# Ranking minibinder variants against ribosomal protein uL23

The target is large ribosomal subunit protein uL23 from Planctomycetota.

Target sequence: MMESTHVIRRPILTEKSTFGMNEQARYAFEVDRRATKDDVKAAVERIYGVKVIGVATQVRKGKLRRLRYGWVQERTSKKAVVRLKEGDVIELF

Starting minibinder sequence: SMMKVRRAFRDLREMRRLAERIARGDERAVERFIRAYDDARRLYHELDRAGYDAITVLKIKLNLNYFEDVYDEALDLYRAMQ

Predicted structure:
Amino acid sequence: MMESTHVIRRPILTEKSTFGMNEQARYAFEVDRRATKDDVKAAVERIYGVKVIGVATQVRKGKLRRLRYGWVQERTSKKAVVRLKEGDVIELF
Amino acid sequence: SMMKVRRAFRDLREMRRLAERIARGDERAVERFIRAYDDARRLYHELDRAGYDAITVLKIKLNLNYFEDVYDEALDLYRAMQ
Repeated sequence: MMESTHVIRRPILTEKSTFGMNEQARYAFEVDRRATKDDVKAAVERIYGVKVIGVATQVRKGKLRRLRYGWVQERTSKKAVVRLKEGDVIELF
Repeated sequence: SMMKVRRAFRDLREMRRLAERIARGDERAVERFIRAYDDARRLYHELDRAGYDAITVLKIKLNLNYFEDVYDEALDLYRAMQ
């Protein structure tokens, strides 16, 4: 099992997860490519004190992404979406 | 140290709002974003060095990591405005 402090790299800001529109209690994170679903569940539960009832992961290839200020090469990453027990919330900010 | 935590999260919330303005091309938000990020990063290091609650310190770090790309772009924009 990977140490929880090394599993989550950063939260991913989405319209559904950031502005109180997360009525289904789903949150997205960039995670270490080696992290399993069990690693992600354990890390999120430990860091945020919530109960995770589901995890979906997806490895994403780095792509060129157009930003207002120019091009950015996105790194290869793993995205995890966690679903929380009803009533649990993660406050990112 | 609790006041430092509250200040760091206040900075992070302001950074979210400023990042939206920067994305819309509002160059007036650039310097304020940089200052807020620098302040929150300094607070993170101070709290980490003091051995403050490890989970709280990690949360601040994760949120700063979220803004890292915006910060790099803001620095580039700021230099171009000089």

All structures and binding outcomes here are computed predictions, not measurements.

## K59G

Is K59G, in the binder's third helix, harmful or helpful? Very harmful, by prediction. In the starting design, our current lead, K59 rests against target I47 and Y48. The variant has no reliably modelled pose, plausibly because glycine removes that side chain and also loosens the helix.

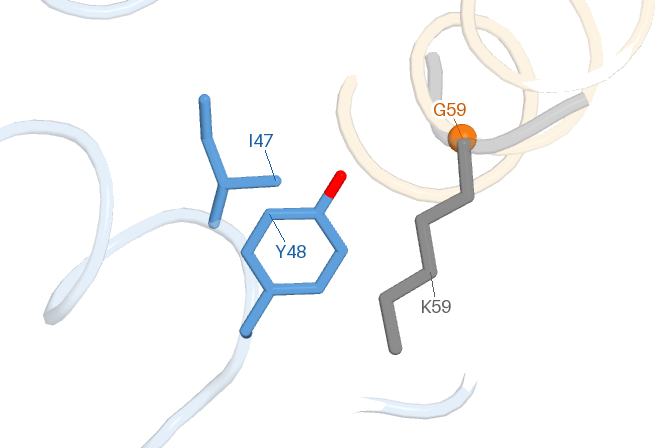
K59G beside target I47 and Y48, with the old side chain in gray, the replacement in orange and target residues in blue. These views use one predicted model apiece and draw its polar contacts as dashes; a bond that most other predictions lack is treated as absent in the text.

## K59M

Does K59M give tighter, looser or unchanged binding? Looser, the prediction says. Methionine could in principle cover target I47 and Y48 as lysine does, yet the variant's placement is uncertain. This suggests that lysine's charged tip matters along with its hydrocarbon stem.

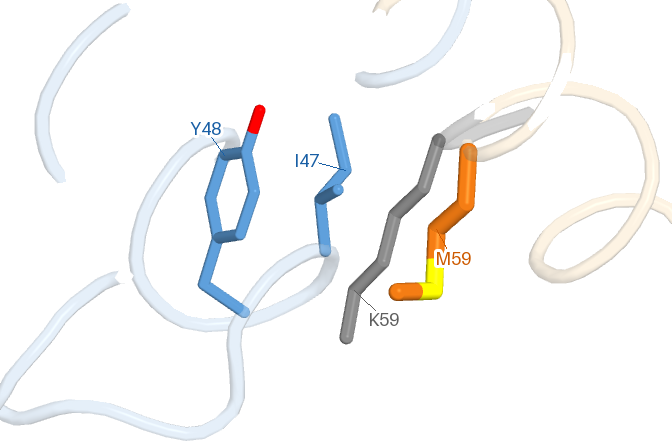
K59M with target I47 and Y48.

## L62P

Up, down or flat: where does L62P send predicted binding? Far down. Binder L62, in helix 3, lies against target I8 and R9, and no convincing complex emerges with proline. Lacking a backbone NH, proline probably distorts the helix as well as giving up leucine's packing.

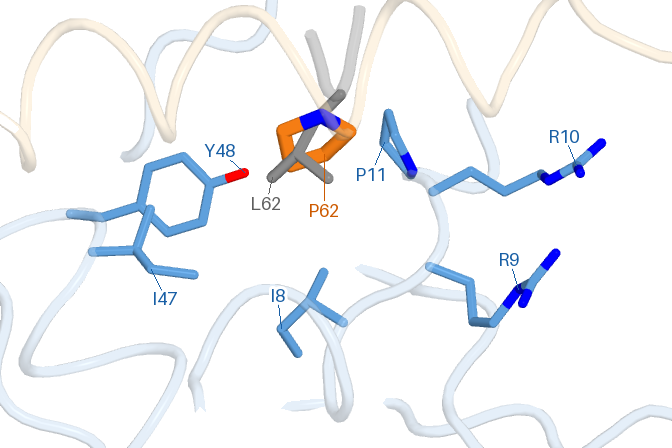
L62P among target I8 to P11, I47 and Y48.

## L62W

Is the L62W variant expected to bind more tightly or more loosely than the current lead? Much more loosely. Tryptophan keeps the position hydrophobic, but the binder finds no dependable pose. The space beside target I8 and R9 may fit leucine too closely to admit a double ring.

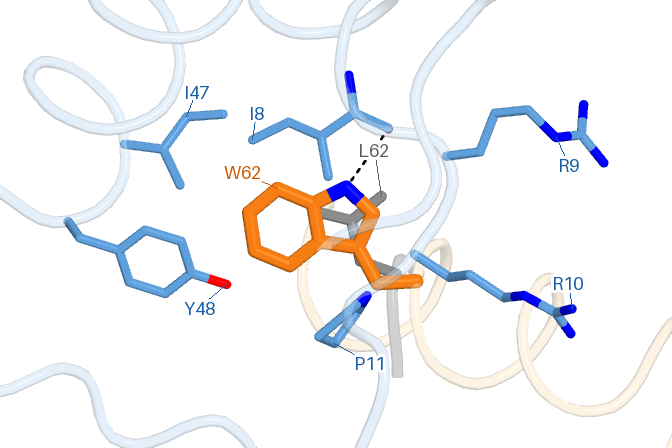
L62W among target I8 to P11, I47 and Y48.

## Y66W

Would Y66W be a gain or a loss for binding? A predicted loss. Y66, on binder helix 3, contacts target P11, L13 and F93. With tryptophan the pose becomes doubtful, perhaps because this nonpolar patch has no room for a larger ring.

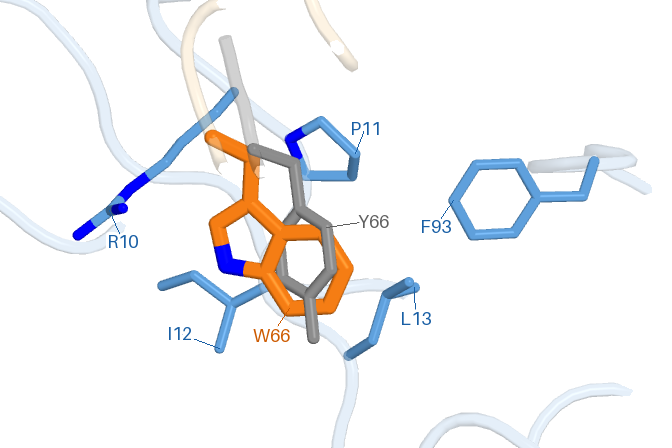
Y66W near target R10 to L13 and F93.

## L77Y

Does L77Y help or harm? Neither, as modelled, so leucine stays. L77, late in binder helix 3, touches target Y69, whereas the new tyrosine keeps no consistent contact. That interaction seems to contribute little.

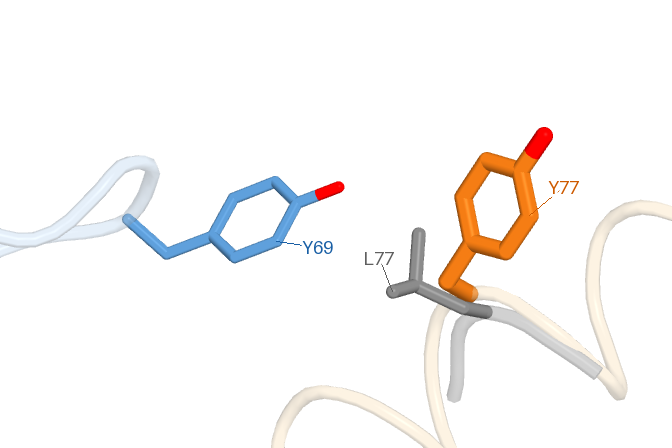
L77Y with target Y69.

## E73D

What is the verdict on E73D: tighter, looser or the same? About the same in prediction, and it is not kept. E73, on binder helix 3, only grazes target L67 and Y69. The shorter aspartate retains the charge but has no lasting contact, and there is apparently little to lose.

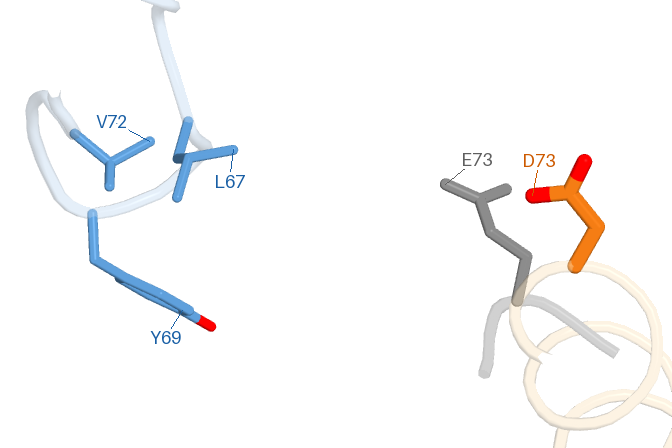
E73D near target L67, Y69 and V72.

## A54E

Does computed binding go up, go down or stay flat with A54E? Up, and this variant becomes the current lead. Alanine at this helix 3 site has no regular partner on the target. Glutamate reaches target T5 and forms a salt bridge with target R46. These gains seem to outweigh its closeness to the like charge of target E3.

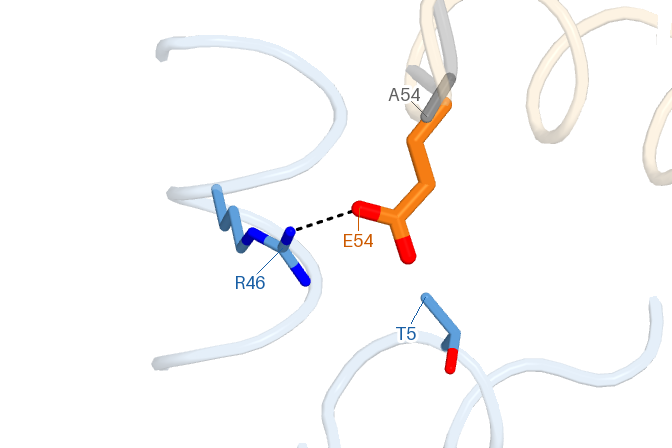
A54E with target T5 and R46.

## L62Q

Should L62Q bind more tightly or more loosely than the current lead? Far more loosely, by prediction. In the lead, binder L62 contacts target I8, R9 and I47, while the variant cannot be placed with confidence. Glutamine is near leucine in size and comfortable in helices, so its polarity is the likely problem.

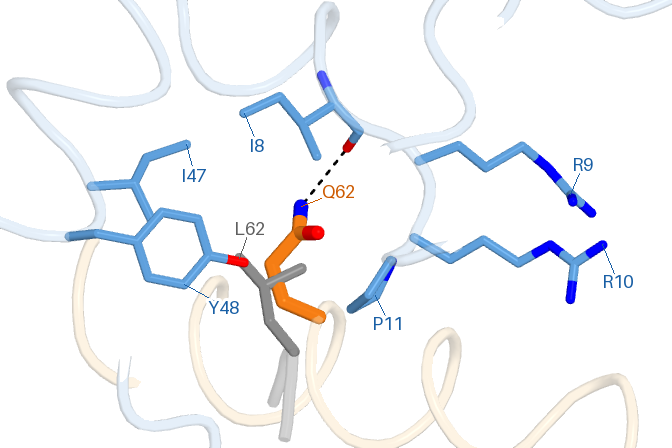
L62Q among target I8 to P11, I47 and Y48.

## N65E

Is N65E a gain or a loss? A large predicted loss. N65, on binder helix 3, hydrogen bonds to the backbone of target R9 and leans on target R10. Glutamate might seem suited to these arginines, but it yields no trustworthy pose. It is longer and cannot donate a hydrogen bond, either of which could break the backbone contact.

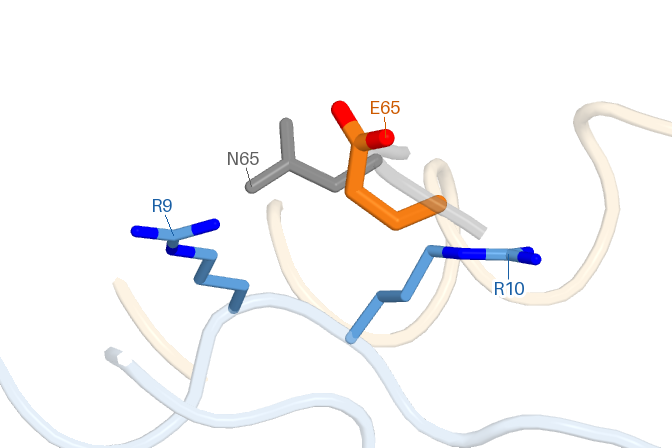
N65E with target R9 and R10.

## R13Q

Is R13Q harmful or helpful to modelled binding? Neither, apparently, and the lead stands. R13, on binder helix 1, lies against target F93, which glutamine only brushes. Arginine's reach and charge look dispensable here.

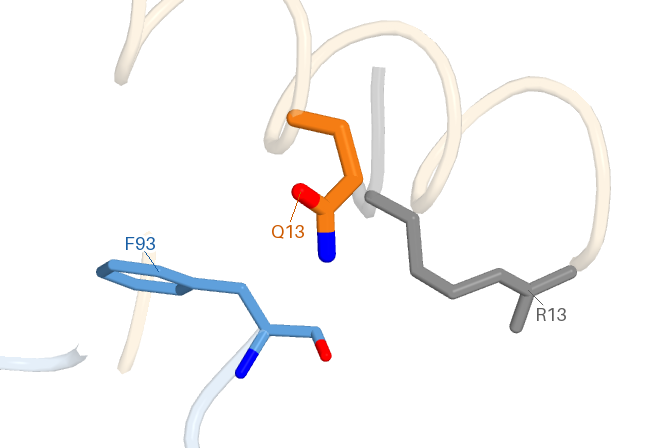
R13Q beside target F93.

## L12P

Tighter, looser or the same with L12P? Far looser, as computed. L12, on binder helix 1, hardly reaches target F93, so lost contact does little to explain why the variant has no credible pose. More likely, proline disrupts the helix that presents binder F9, R13 and R16 to the target.

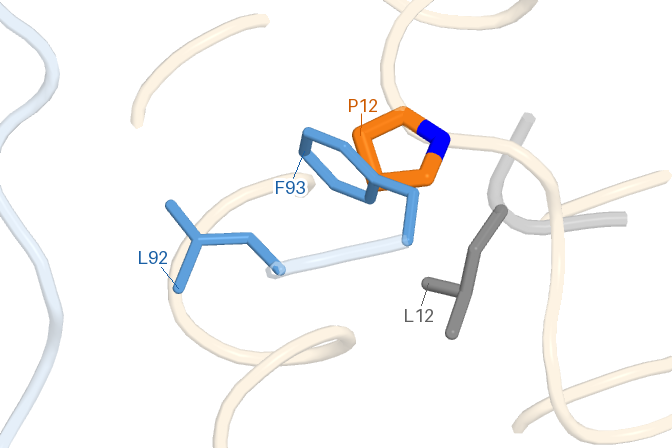
L12P laid onto the earlier design's pose, with target L92 and F93.

## Y66A

Up, down or flat: how does Y66A affect predicted binding? Sharply up, and it joins A54E in the current lead. Alanine keeps tyrosine's contacts with target P11 and L13 but gives up target F93. Elsewhere, binder L12 now meets target F93, binder F67 reaches target L13, and binder K59 hydrogen bonds to the backbone of target I47. Binder E54 is no longer close to target E3, while binder L62 loses target I47.

Since tryptophan fares worse and alanine far better, a reasonable inference is that bulk at position 66 keeps neighboring side chains from settling onto the target.

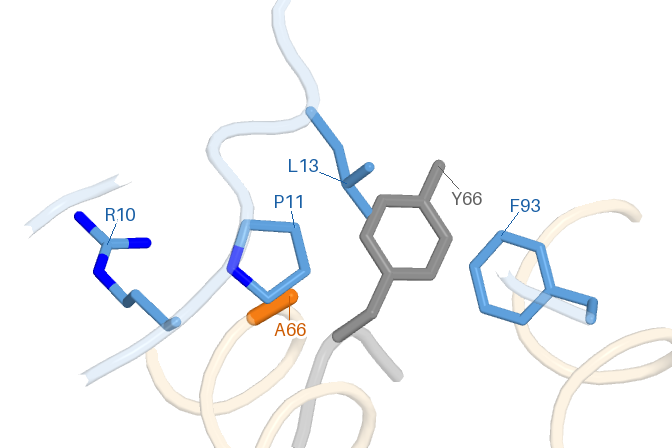
Y66A near target R10, P11, L13 and F93.

## K59E

Would the K59E variant hold the target more tightly or more loosely than the current lead? Much more loosely, in the prediction. Lysine covers target I47 and Y48 and bonds to the I47 backbone, whereas glutamate leaves the pose unresolved. Taken with glycine and methionine, this points to a need for both length and a positive, hydrogen-bond-donating tip.

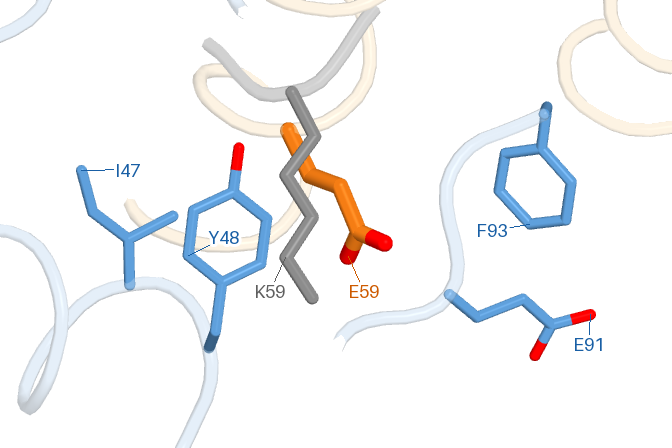
K59E with target I47, Y48, E91 and F93.

## N63L

Would N63L bring a gain or a loss? A predicted gain, carried forward alongside A54E/Y66A. N63, on binder helix 3, contacts target L92 and F93 and hydrogen bonds to the L92 backbone. Leucine keeps both neighbors without that bond, and the bond from binder K59 to target I47 also disappears. A nonpolar side chain between hydrophobic partners seems to more than repay these losses.

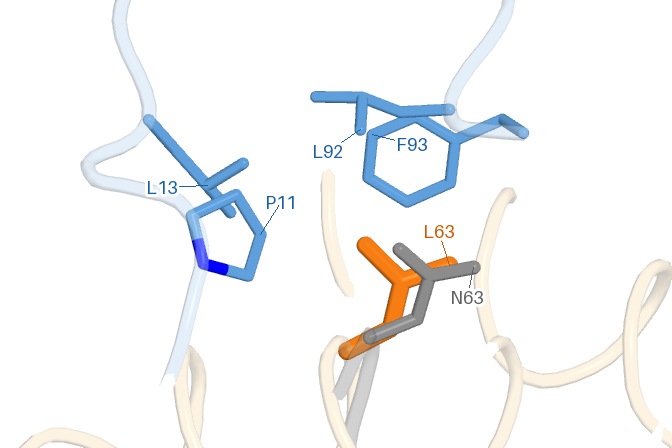
N63L among target P11, L13, L92 and F93.

## L63V

Is L63V helpful or harmful? Neither, by computation, so leucine remains. Valine still sits against target L92 and F93, although binder L12 loses its contact with F93. The site appears to accept either aliphatic size.

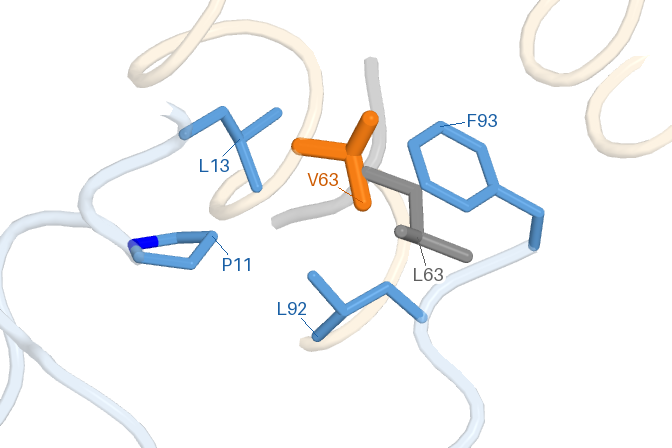
L63V among target P11, L13, L92 and F93.

## E20R

What is the verdict on E20R: tighter, looser or unchanged? Predicted binding is about unchanged, and the replacement is not kept. E20, on binder helix 1, has no persistent target contact, while arginine forms a salt bridge with target E15 and lies against target F19. The contacts do not explain why these additions bring no gain.

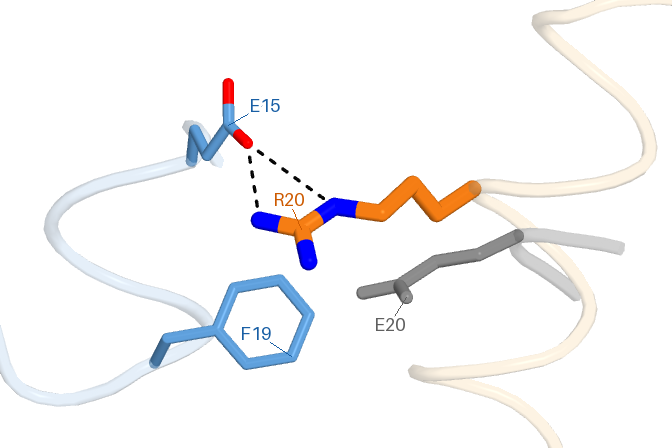
E20R with target E15 and F19.

## L12P revisited

With A54E/N63L/Y66A in place, is modelled binding up, down or flat after L12P? Far down. Binder L12 now rests on target F93, and proline holds no stable contact. The pose shifts, and binder R16 and F67 also lose target F93, which is consistent with a distorted helix 1.

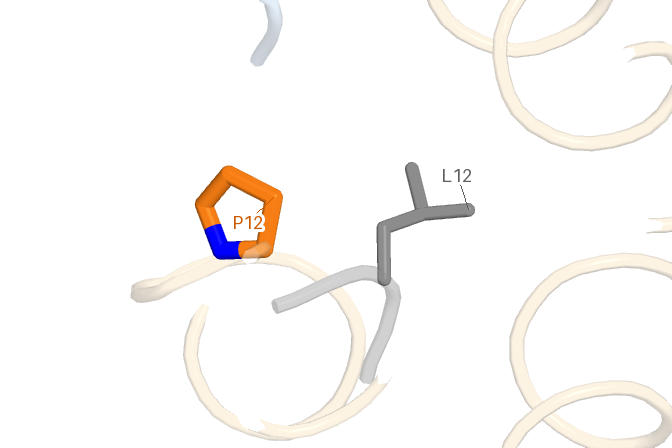
L12P, with the old binder laid onto the new pose and no target residue near enough to draw.

## R13A

Is R13A expected to bind more tightly or more loosely than the current lead? Neither: it does about as well, and the lead stays. Alanine only skims target F93, where arginine makes fuller contact. As with glutamine, the binder's other contacts with that ring probably suffice.

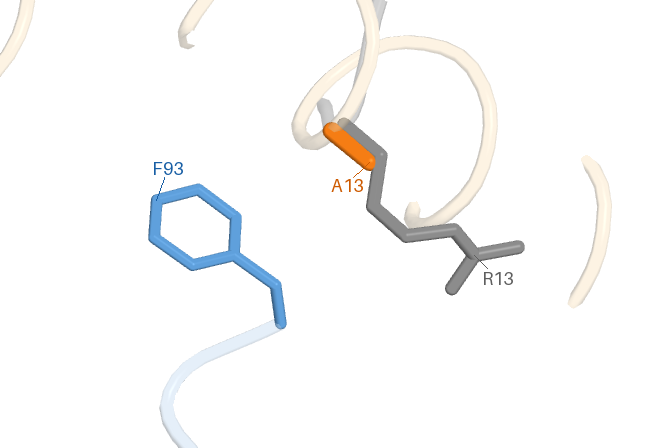
R13A beside target F93.

## The best design: A54E/N63L/Y66A

The best design carries A54E/N63L/Y66A. It ranks far above the start in predicted binding, and its interface is modelled with confidence.

Final sequence: SMMKVRRAFRDLREMRRLAERIARGDERAVERFIRAYDDARRLYHELDRAGYDEITVLKIKLLLNAFEDVYDEALDLYRAMQ

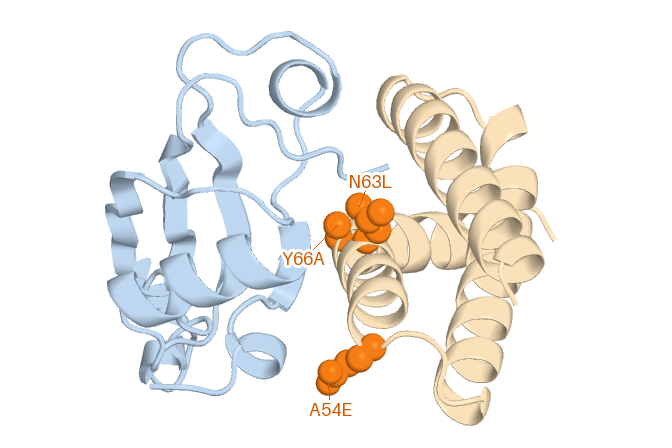
The whole final complex, with the target in pale blue, the binder in pale orange and the A54E/N63L/Y66A side chains as orange spheres.

## What this target wants from a binder

The predictions favor an interface carried mainly by binder helix 3. At one end, they favor glutamate at 54 to pair with target R46, and lysine at 59 across target I47 and Y48. Binder I55 and L58 also contact target I47, though neither is varied here. In the middle, they prefer leucine at 62 against target I8 and R9, and asparagine at 65 to bond with the R9 backbone. Position 63 does best with an aliphatic side chain, leucine or valine, against target L92 and F93, and position 66 with a small one, alanine, against target P11 and L13.

Target F93 is also surrounded by binder F67 and by F9, L12, R13 and R16 of helix 1. Of these, R13 tolerates smaller, neutral side chains. The replacements tried at binder positions 20, 73 and 77 make little predicted difference, even when one adds a salt bridge.

In the binder, the predictions argue against proline at 12 or 62, large rings at 62 or 66, polar glutamine at 62, glutamate at 65, and trading K59 for glycine, methionine or glutamate.